Reading an antibody interface with archaeal ATP synthase subunit alpha

A tyrosine on a loop of the target sits where the heavy and light chains of an antibody Fv meet, touching both. The target is ATP synthase subunit alpha from Archaea, possibly just one domain of it. Nothing here is measured: all structures and effects on binding are computed.

Target sequence: MSAEIFKVAGPVVVATGMDAQMYDVVYVGKEELMGEVIQIEGEKSYIQVYEDTTGVKPGEPVKKHRTTTIRRTRSGPTRLDL

Starting antibody: VH: QVQLQESGPGLVKPSETLSLTCTVSGFSVSYSLSHWVRQAPGKGLEWLGVIVIGVGAKYNTPFTSRLTISVDTSKNQFSLKLSSVTAADTAVYYCARTERGAFDHWGQGTLVTVSS VL: EIVLTQSPDFQSVTPKEKVTITCRASQSVNSLLHWYQQKPDQSPKLLIKHASELESGIPSRFSGSGSGTDFTLTINSLEAEDAATYYCQQGLKRPVTFGQGTKLEIK

Computed backbone of the complex, before any changes:
């Protein structure tokens, strides 16, 4: 399933086309910024991004993380577990 | 080092407004979910609410008419205001952060006593 | 609102014994159930996240299991420093809720 950014609202990104569950870890945009799903409303998933979203635009891709374990860093989780 | 630190008056008179600030270091309030949780003396933990920049604040149902949570990104702080307090609002107040629904970091807590 | 009911409320235990604390949710929380330790006059400390993931820095004698509505925290060989109150917490649905707590004391 192909997911893309619908809207950028500061550090929160709204995505559509993602078959997401609450607290799924996701990568947003071309730079693959890490975030987590914090709210789901119909077709829209709200993603708290852990990094500055400057330059992230509607239409860019969103991808789900493939592992179940993540460690938080200063601004966000580590991309992969050990 | 990730740290959260509560500050504010420890004594509040009935009917007045309880006001606390959480100062955050080691991460940005802009990129996290900022919560307030309280614990009455000898009692369990009670979630008050959360603020997420870009979404806004969400409050636990009993507090929706009295509670305001706000954020000041320039100071890396978020705040609690609870109006019309009574003795039932006497508690230790914690600020905390969640990651994927778990509270991984907590402030040390501050006791607020509501008394004449 | 999802109610979390812990059992037991209180337990007095001997060092080196195995301790089991349960948390039952009023509806499924999937695996989004977390465990905290709180010592007197301290803030809660995350032990186990997502039912079974041990938080970094937590001794391996702590473990968690379960999914859906029934969850267990296990302390495999109790140490004196484990005297504390333990809480479960769900974060799947707002409002965030905690169990009522389980107080462990050392004999």
């Amino acid at each position: 399933m192909s997911a893309e950014i619908f809207k950028v609202a500061g550090p929160v990104v709204v995505a559509t086309g993602m078959d997401a569950q609450m607290y799924d870890v996701v990568y947003v945009g071309k730079e693959e910024l890490m975030g987590e799903v914090i709210q789901i409303e119909g077709e829209k998933s709200y993603i708290q991004v852990y990094e500055d979203t400057t330059g992230v635009k509607p239409g860019e891709p969103v991808k789900k993380h493939r592992t179940t374990t993540i460690r938080r860093t200063r601004s966000g989780p580590t991309r992969l577990d050990l | 080092q990730v740290q959260l630190q509560e500050s504010g008056p420890g004594l509040v008179k009935p009917s007045e407004t309880l006001s606390l600030t959480c100062t955050v270091s080691g991460f940005s309030v802009s990129y996290s979910l900022s919560h307030w949780v309280r614990q009455a003396p000898g009692k369990g933990l009670e979630w008050l609410g959360v603020i997420v920049i870009g979404v806004g604040a969400k409050y636990n149902t009993p507090f929706t008419s009295r509670l305001t949570i706000s954020v000041d990104t320039s100071k890396n702080q978020f705040s609690l205001k609870l109006s019309s307090v009574t003795a039932a609002d006497t508690a230790v107040y914690y600020c905390a952060r969640t990651e994927r629904g778990a509270f991984d970091h907590w402030g040390q807590g501050t006791l607020v006593t509501v008394s004449s | 609102e999802i109610v979390l009911t812990q059992s037991p409320d209180f337990q007095s235990v001997t060092p080196k014994e195995k301790v089991t604390i349960t948390c039952r949710a009023s509806q499924s929380v999937n695996s989004l159930l977390h465990w905290y330790q709180q010592k007197p006059d301290q803030s809660p400390k995350l032990l186990i996240k997502h039912a079974s993931e041990l938080e970094s820095g937590i001794p391996s004698r702590f473990s968690g299991s379960g999914s859906g509505t029934d969850f267990t925290l296990t302390i495999n060989s109790l140490e004196a420093e484990d005297a504390a109150t333990y809480y479960c917490q769900q974060g799947l649905k707002r409002p965030v809720t905690f169990g009522q707590g389980t107080k462990l004391e050392i004999k």

Numbering runs sequentially along each chain, without an antibody scheme. Antibody residues are marked heavy or light. Each mutant is built from, and compared with, the parent sequence, meaning the best design so far.

Does light S56R impair binding to the target? Prediction: no, binding stays about the same. Light Ser56 in CDR-L2 has no steady target contact, and arginine only grazes target Leu82. Heavy Arg97 and Glu99 stop resting against target Arg72, with no evident net cost. The parent keeps serine.

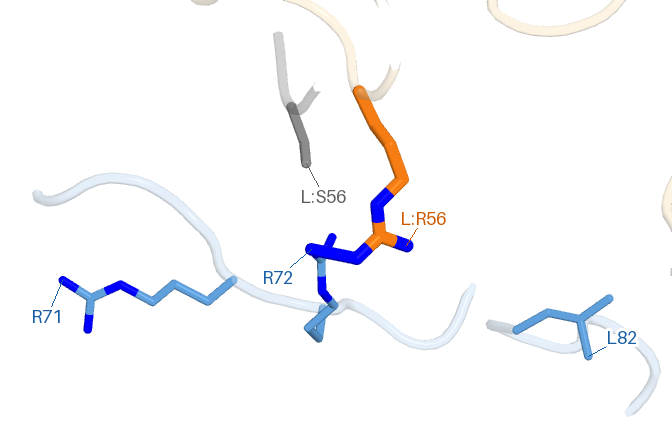
Light S56R near target Arg71, Arg72 and Leu82, with the old side chain gray, the new one orange and target residues blue. In every panel, a dashed line is a polar contact in that particular model; the discussion ignores those that don't recur across predictions.

Does light G91I improve complementarity at the interface? Prediction: no, binding worsens. The backbone of light Gly91 in CDR-L3 hydrogen-bonds to target Tyr23, the tyrosine between the chains. The mutant cannot be placed reliably, so crowding by the branched isoleucine is only an inference. Glycine stays.

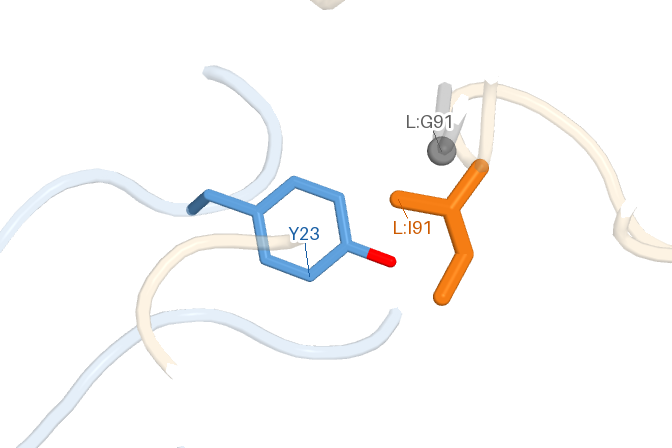
Light G91I beside target Tyr23.

Would heavy R100Y be preferred over the parent sequence? Prediction: no, the parent binds better and is retained. Heavy Arg100 in CDR-H3 lies against target Tyr23 and Val25, hydrogen-bonds to the backbones of target Tyr23 and Thr68, and bonds to target Glu36 through its own backbone. The mutant's pose is uncertain, but a rigid ring probably cannot reproduce arginine's reach and hydrogen bonding.

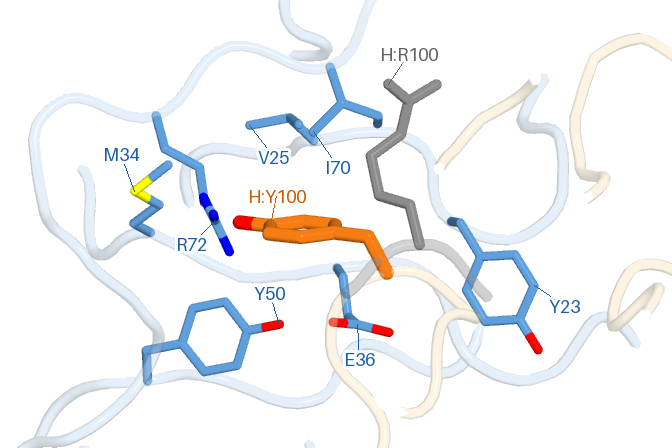
Heavy R100Y with target Tyr23, Val25 and Glu36.

Could heavy S32Y weaken the interaction? Prediction: unlikely; it should strengthen it. Heavy Ser32 in CDR-H1 only brushes target Gln48 and Arg72, whereas tyrosine settles against target Tyr50, plausibly filling unused space with an aromatic contact. Heavy Tyr31 gains a backbone hydrogen bond to target Gln48 and loses touch with target Pro11. Heavy Arg97 also parts from target Arg72, which may ease repulsion between positive charges. The edit is carried forward.

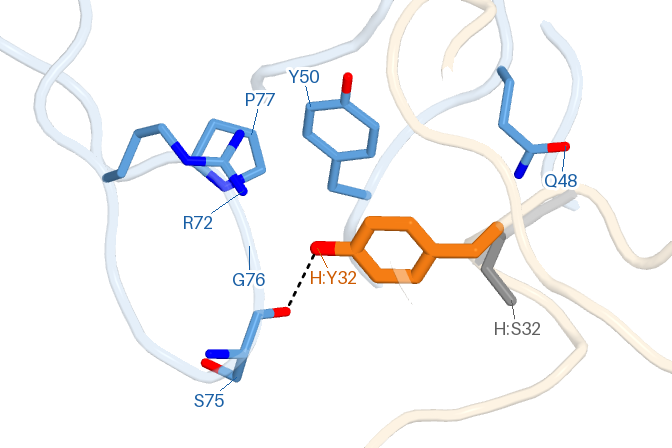
Heavy S32Y with target Gln48, Tyr50 and Arg72.

Would heavy I53Y be a gain or a loss for binding? Prediction: a large loss. Heavy Ile53 in CDR-H2 sits against target Pro11, a pairing of compact nonpolar groups. Tyrosine may be too long for this spot, though there is no dependable pose to confirm that. Isoleucine stays.

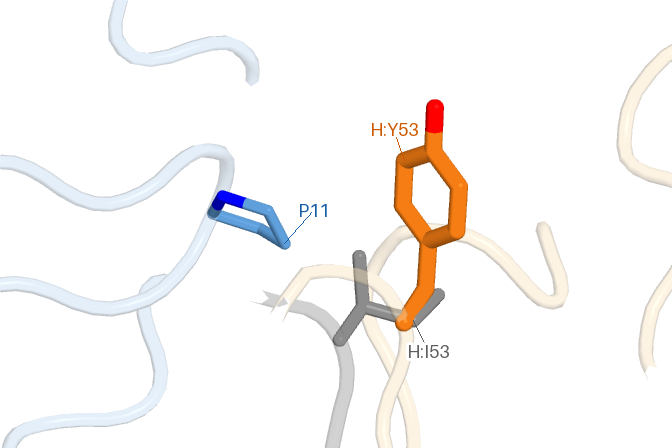
Heavy I53Y beside target Pro11.

Does heavy S30R impair binding? Prediction: no, binding is left intact. Serine and arginine at this CDR-H1 position both hydrogen-bond to target Gln48 through their backbone, which may explain why the side chain matters little. The parent is unchanged.

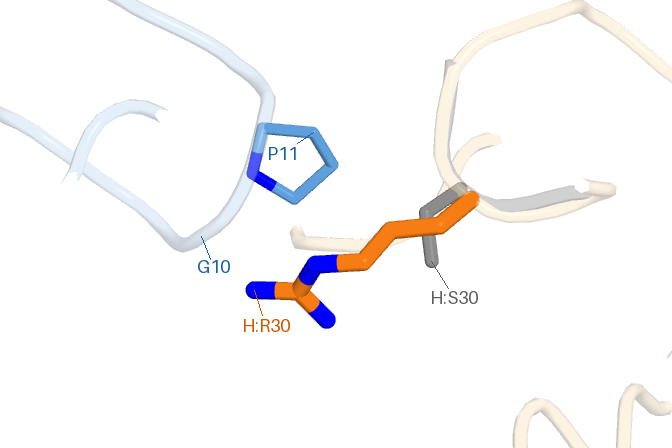
Heavy S30R near target Gly10 and Pro11.

Does heavy G54L improve the fit to the target? Prediction: no, binding becomes far worse. Heavy Gly54 in CDR-H2 just skims target Ala9, and the leucine mutant has no trustworthy pose. There may be little room for a side chain, or the loop may need a backbone shape that favors glycine. The edit is dropped.

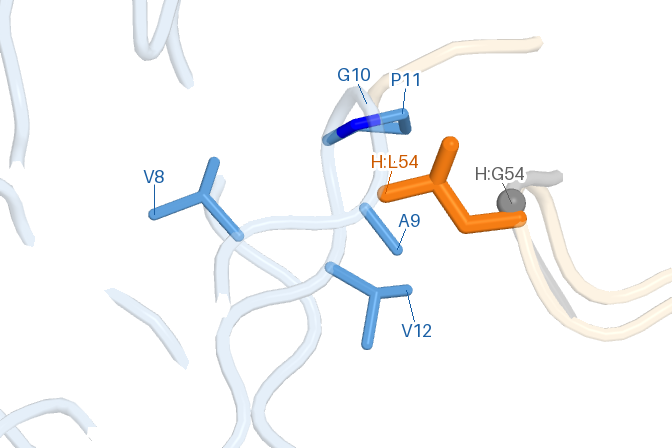
Heavy G54L laid onto the parent's pose, with target Val8 through Val12.

Would heavy Y32N engage the target better than the parent sequence? Prediction: no, the parent binds better. Asparagine hydrogen-bonds to target Arg72 but gives up the ring contact with target Tyr50. Heavy Tyr31 regains target Pro11 and loses its backbone bond to target Gln48. The new polar contact apparently cannot repay these losses, and tyrosine stays.

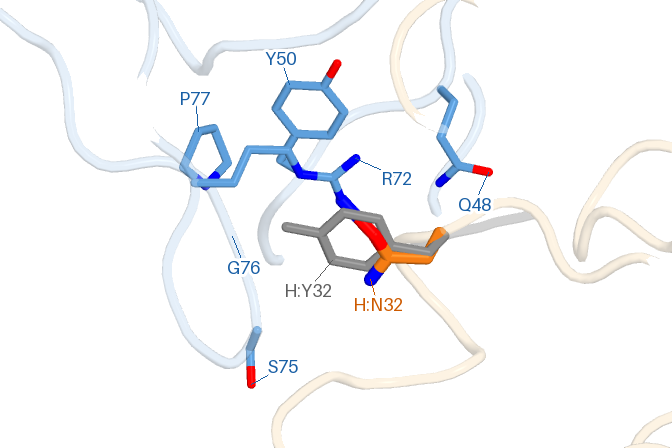
Heavy Y32N with target Gln48, Tyr50 and Arg72.

Could heavy G101A weaken the interaction? Prediction: yes, it likely does. Heavy Gly101 in CDR-H3 lightly touches target Tyr23 and Glu36. Alanine presses on that tyrosine, but heavy Arg100 no longer lies against it, and light Leu92 loses target Met22. The added methyl group seems to displace useful neighbors, so glycine remains.

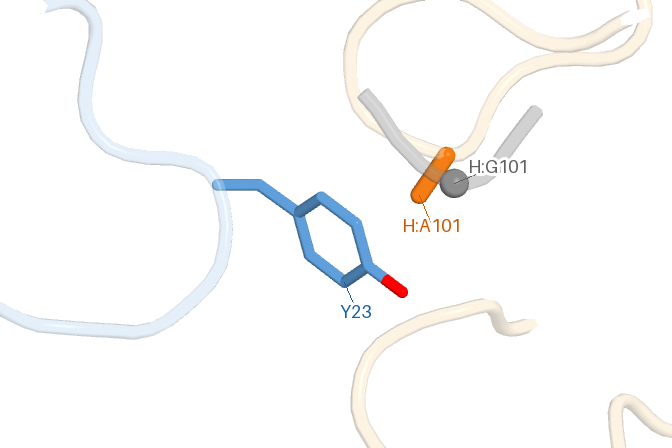
Heavy G101A beside target Tyr23.

Would light G91H be a gain or a loss? Prediction: a large loss. With the mutant's placement unresolved, the fate of the backbone bond to target Tyr23 is unknown. Both a polar ring and the earlier nonpolar isoleucine fare worse than glycine, suggesting a limit on space or backbone shape. The parent keeps glycine.

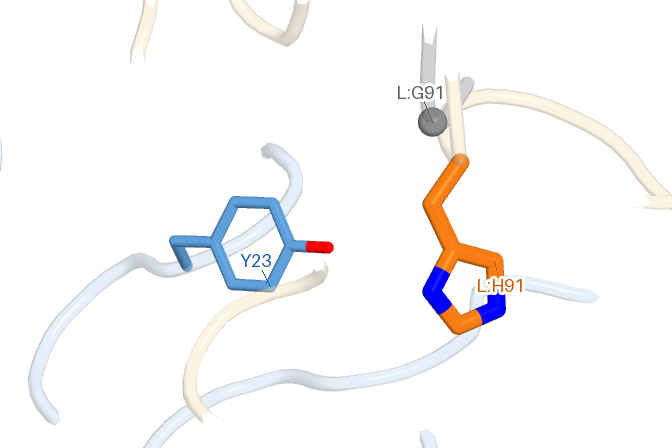
Light G91H beside target Tyr23.

Does heavy Y31I impair binding? Prediction: yes, severely. Heavy Tyr31 in CDR-H1 spreads across target Tyr50, Glu51 and Asp52, hydrogen-bonds to the backbone of that aspartate, and uses its own backbone to bond to target Gln48. No reliable pose emerges for isoleucine, which presumably cannot cover this loop without a ring or hydroxyl. The edit is discarded.

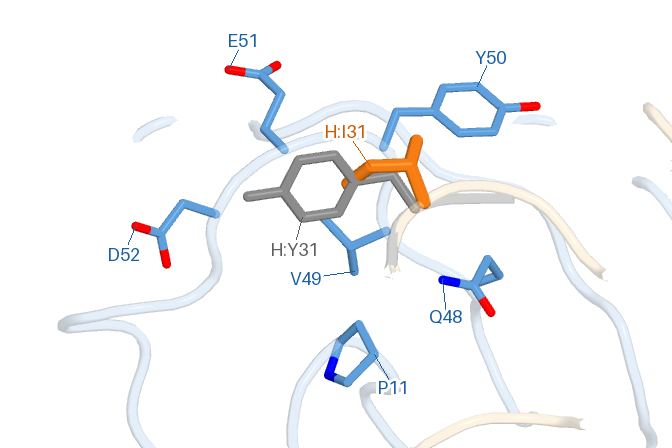
Heavy Y31I with target Pro11 and Gln48 through Asp52.

Does heavy E99M improve complementarity? Prediction: yes, binding improves. In the parent, heavy Glu99 in CDR-H3 rests on target Pro77. Methionine instead meets target Tyr50, and heavy Tyr31 recovers its contact with target Pro11. A flexible nonpolar side chain probably suits the aromatic surface better than a carboxylate does. The edit joins heavy S32Y in the parent sequence.

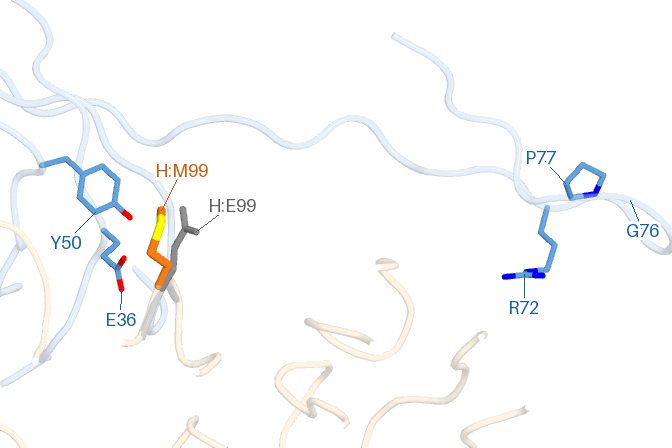
Heavy E99M with target Tyr50, Arg72 and Pro77.

Would heavy S30R be preferred over this updated parent? Prediction: no, neither binds noticeably better. This time arginine leans on target Pro11 in place of serine's backbone bond to target Gln48. The trade appears even, and serine stays.

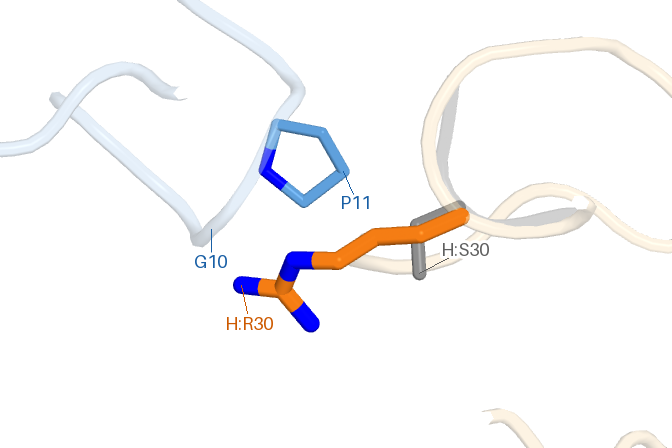
Heavy S30R near target Gly10 and Pro11.

Could heavy Y32N weaken the interaction now that heavy Met99 is present? Prediction: yes, it likely does. Asparagine leaves target Tyr50 and scarcely reaches target Gln48. Heavy Tyr31 loses its backbone bond to that glutamine, and heavy Arg100 loses its packing against target Tyr23 and Glu36. Methionine apparently cannot stand in for heavy Tyr32, which is retained.

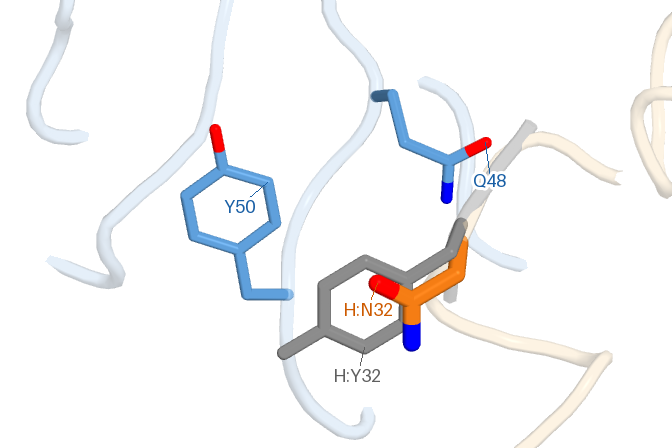
Heavy Y32N with target Gln48 and Tyr50.

Would heavy G54D be a gain or a loss? Prediction: a large loss. Glycine skims target Ala9, while aspartate brushes target Ala9, Gly10 and Pro11. These faint contacts do not explain the drop. Since leucine also fares badly, a need for glycine's size or flexibility is more plausible than charge alone. Glycine stays.

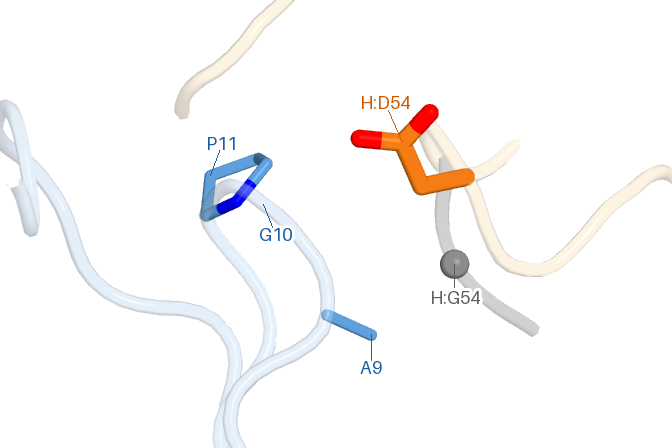
Heavy G54D with target Ala9, Gly10 and Pro11.

Does heavy V52I impair binding? Prediction: no, it improves binding. Both side chains at this CDR-H2 position sit against target Ile38, and isoleucine's extra carbon may make that nonpolar contact snugger. Light Arg94 also gains a hydrogen bond to target Gln39, while heavy Tyr31 loses target Pro11, so the benefit may be partly indirect. The edit is kept.

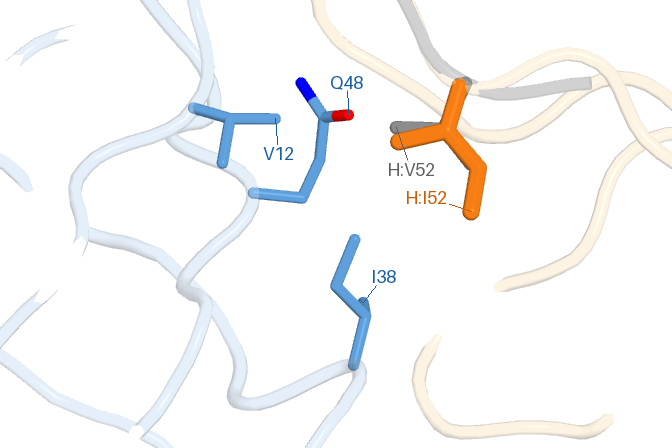
Heavy V52I with target Val12, Ile38 and Gln48.

The best design overall carries heavy S32Y/V52I/E99M and an unchanged light chain. It is predicted to bind far better than the starting antibody, with a confidently modelled interface.

Final antibody: VH: QVQLQESGPGLVKPSETLSLTCTVSGFSVSYYLSHWVRQAPGKGLEWLGVIIIGVGAKYNTPFTSRLTISVDTSKNQFSLKLSSVTAADTAVYYCARTMRGAFDHWGQGTLVTVSS VL: EIVLTQSPDFQSVTPKEKVTITCRASQSVNSLLHWYQQKPDQSPKLLIKHASELESGIPSRFSGSGSGTDFTLTINSLEAEDAATYYCQQGLKRPVTFGQGTKLEIK

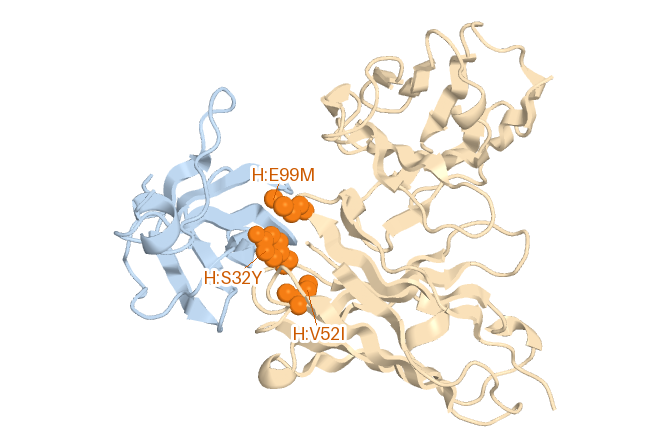
The final complex, with the target pale blue, the antibody pale orange and the side chains of heavy S32Y/V52I/E99M as orange spheres.

The predictions favor a binder that surrounds target Tyr50 with aromatic and nonpolar side chains: heavy Tyr31, Tyr32 and Met99. Branched nonpolar residues suit the nearby surface, with heavy Leu33 and Ile52 on target Ile38, heavy Ile53 on target Pro11 and heavy Val55 on target Val12. Target Tyr23 is held by the long heavy Arg100, light Leu32 and the backbone of light Gly91, while light Leu92 covers target Met22. Hydrogen bonds to target Glu36, Gln39, Gln48 and Asp52 complete the modelled interface.

Arginine at heavy position 30 or light position 56 is tolerated but brings no predicted benefit. The predictions argue against replacing heavy Tyr31 or Tyr32 with smaller side chains, and against putting tyrosine in place of heavy Ile53 or Arg100. They also favor keeping glycine at heavy positions 54 and 101 and light position 91, where every side chain tried lowers the expected binding.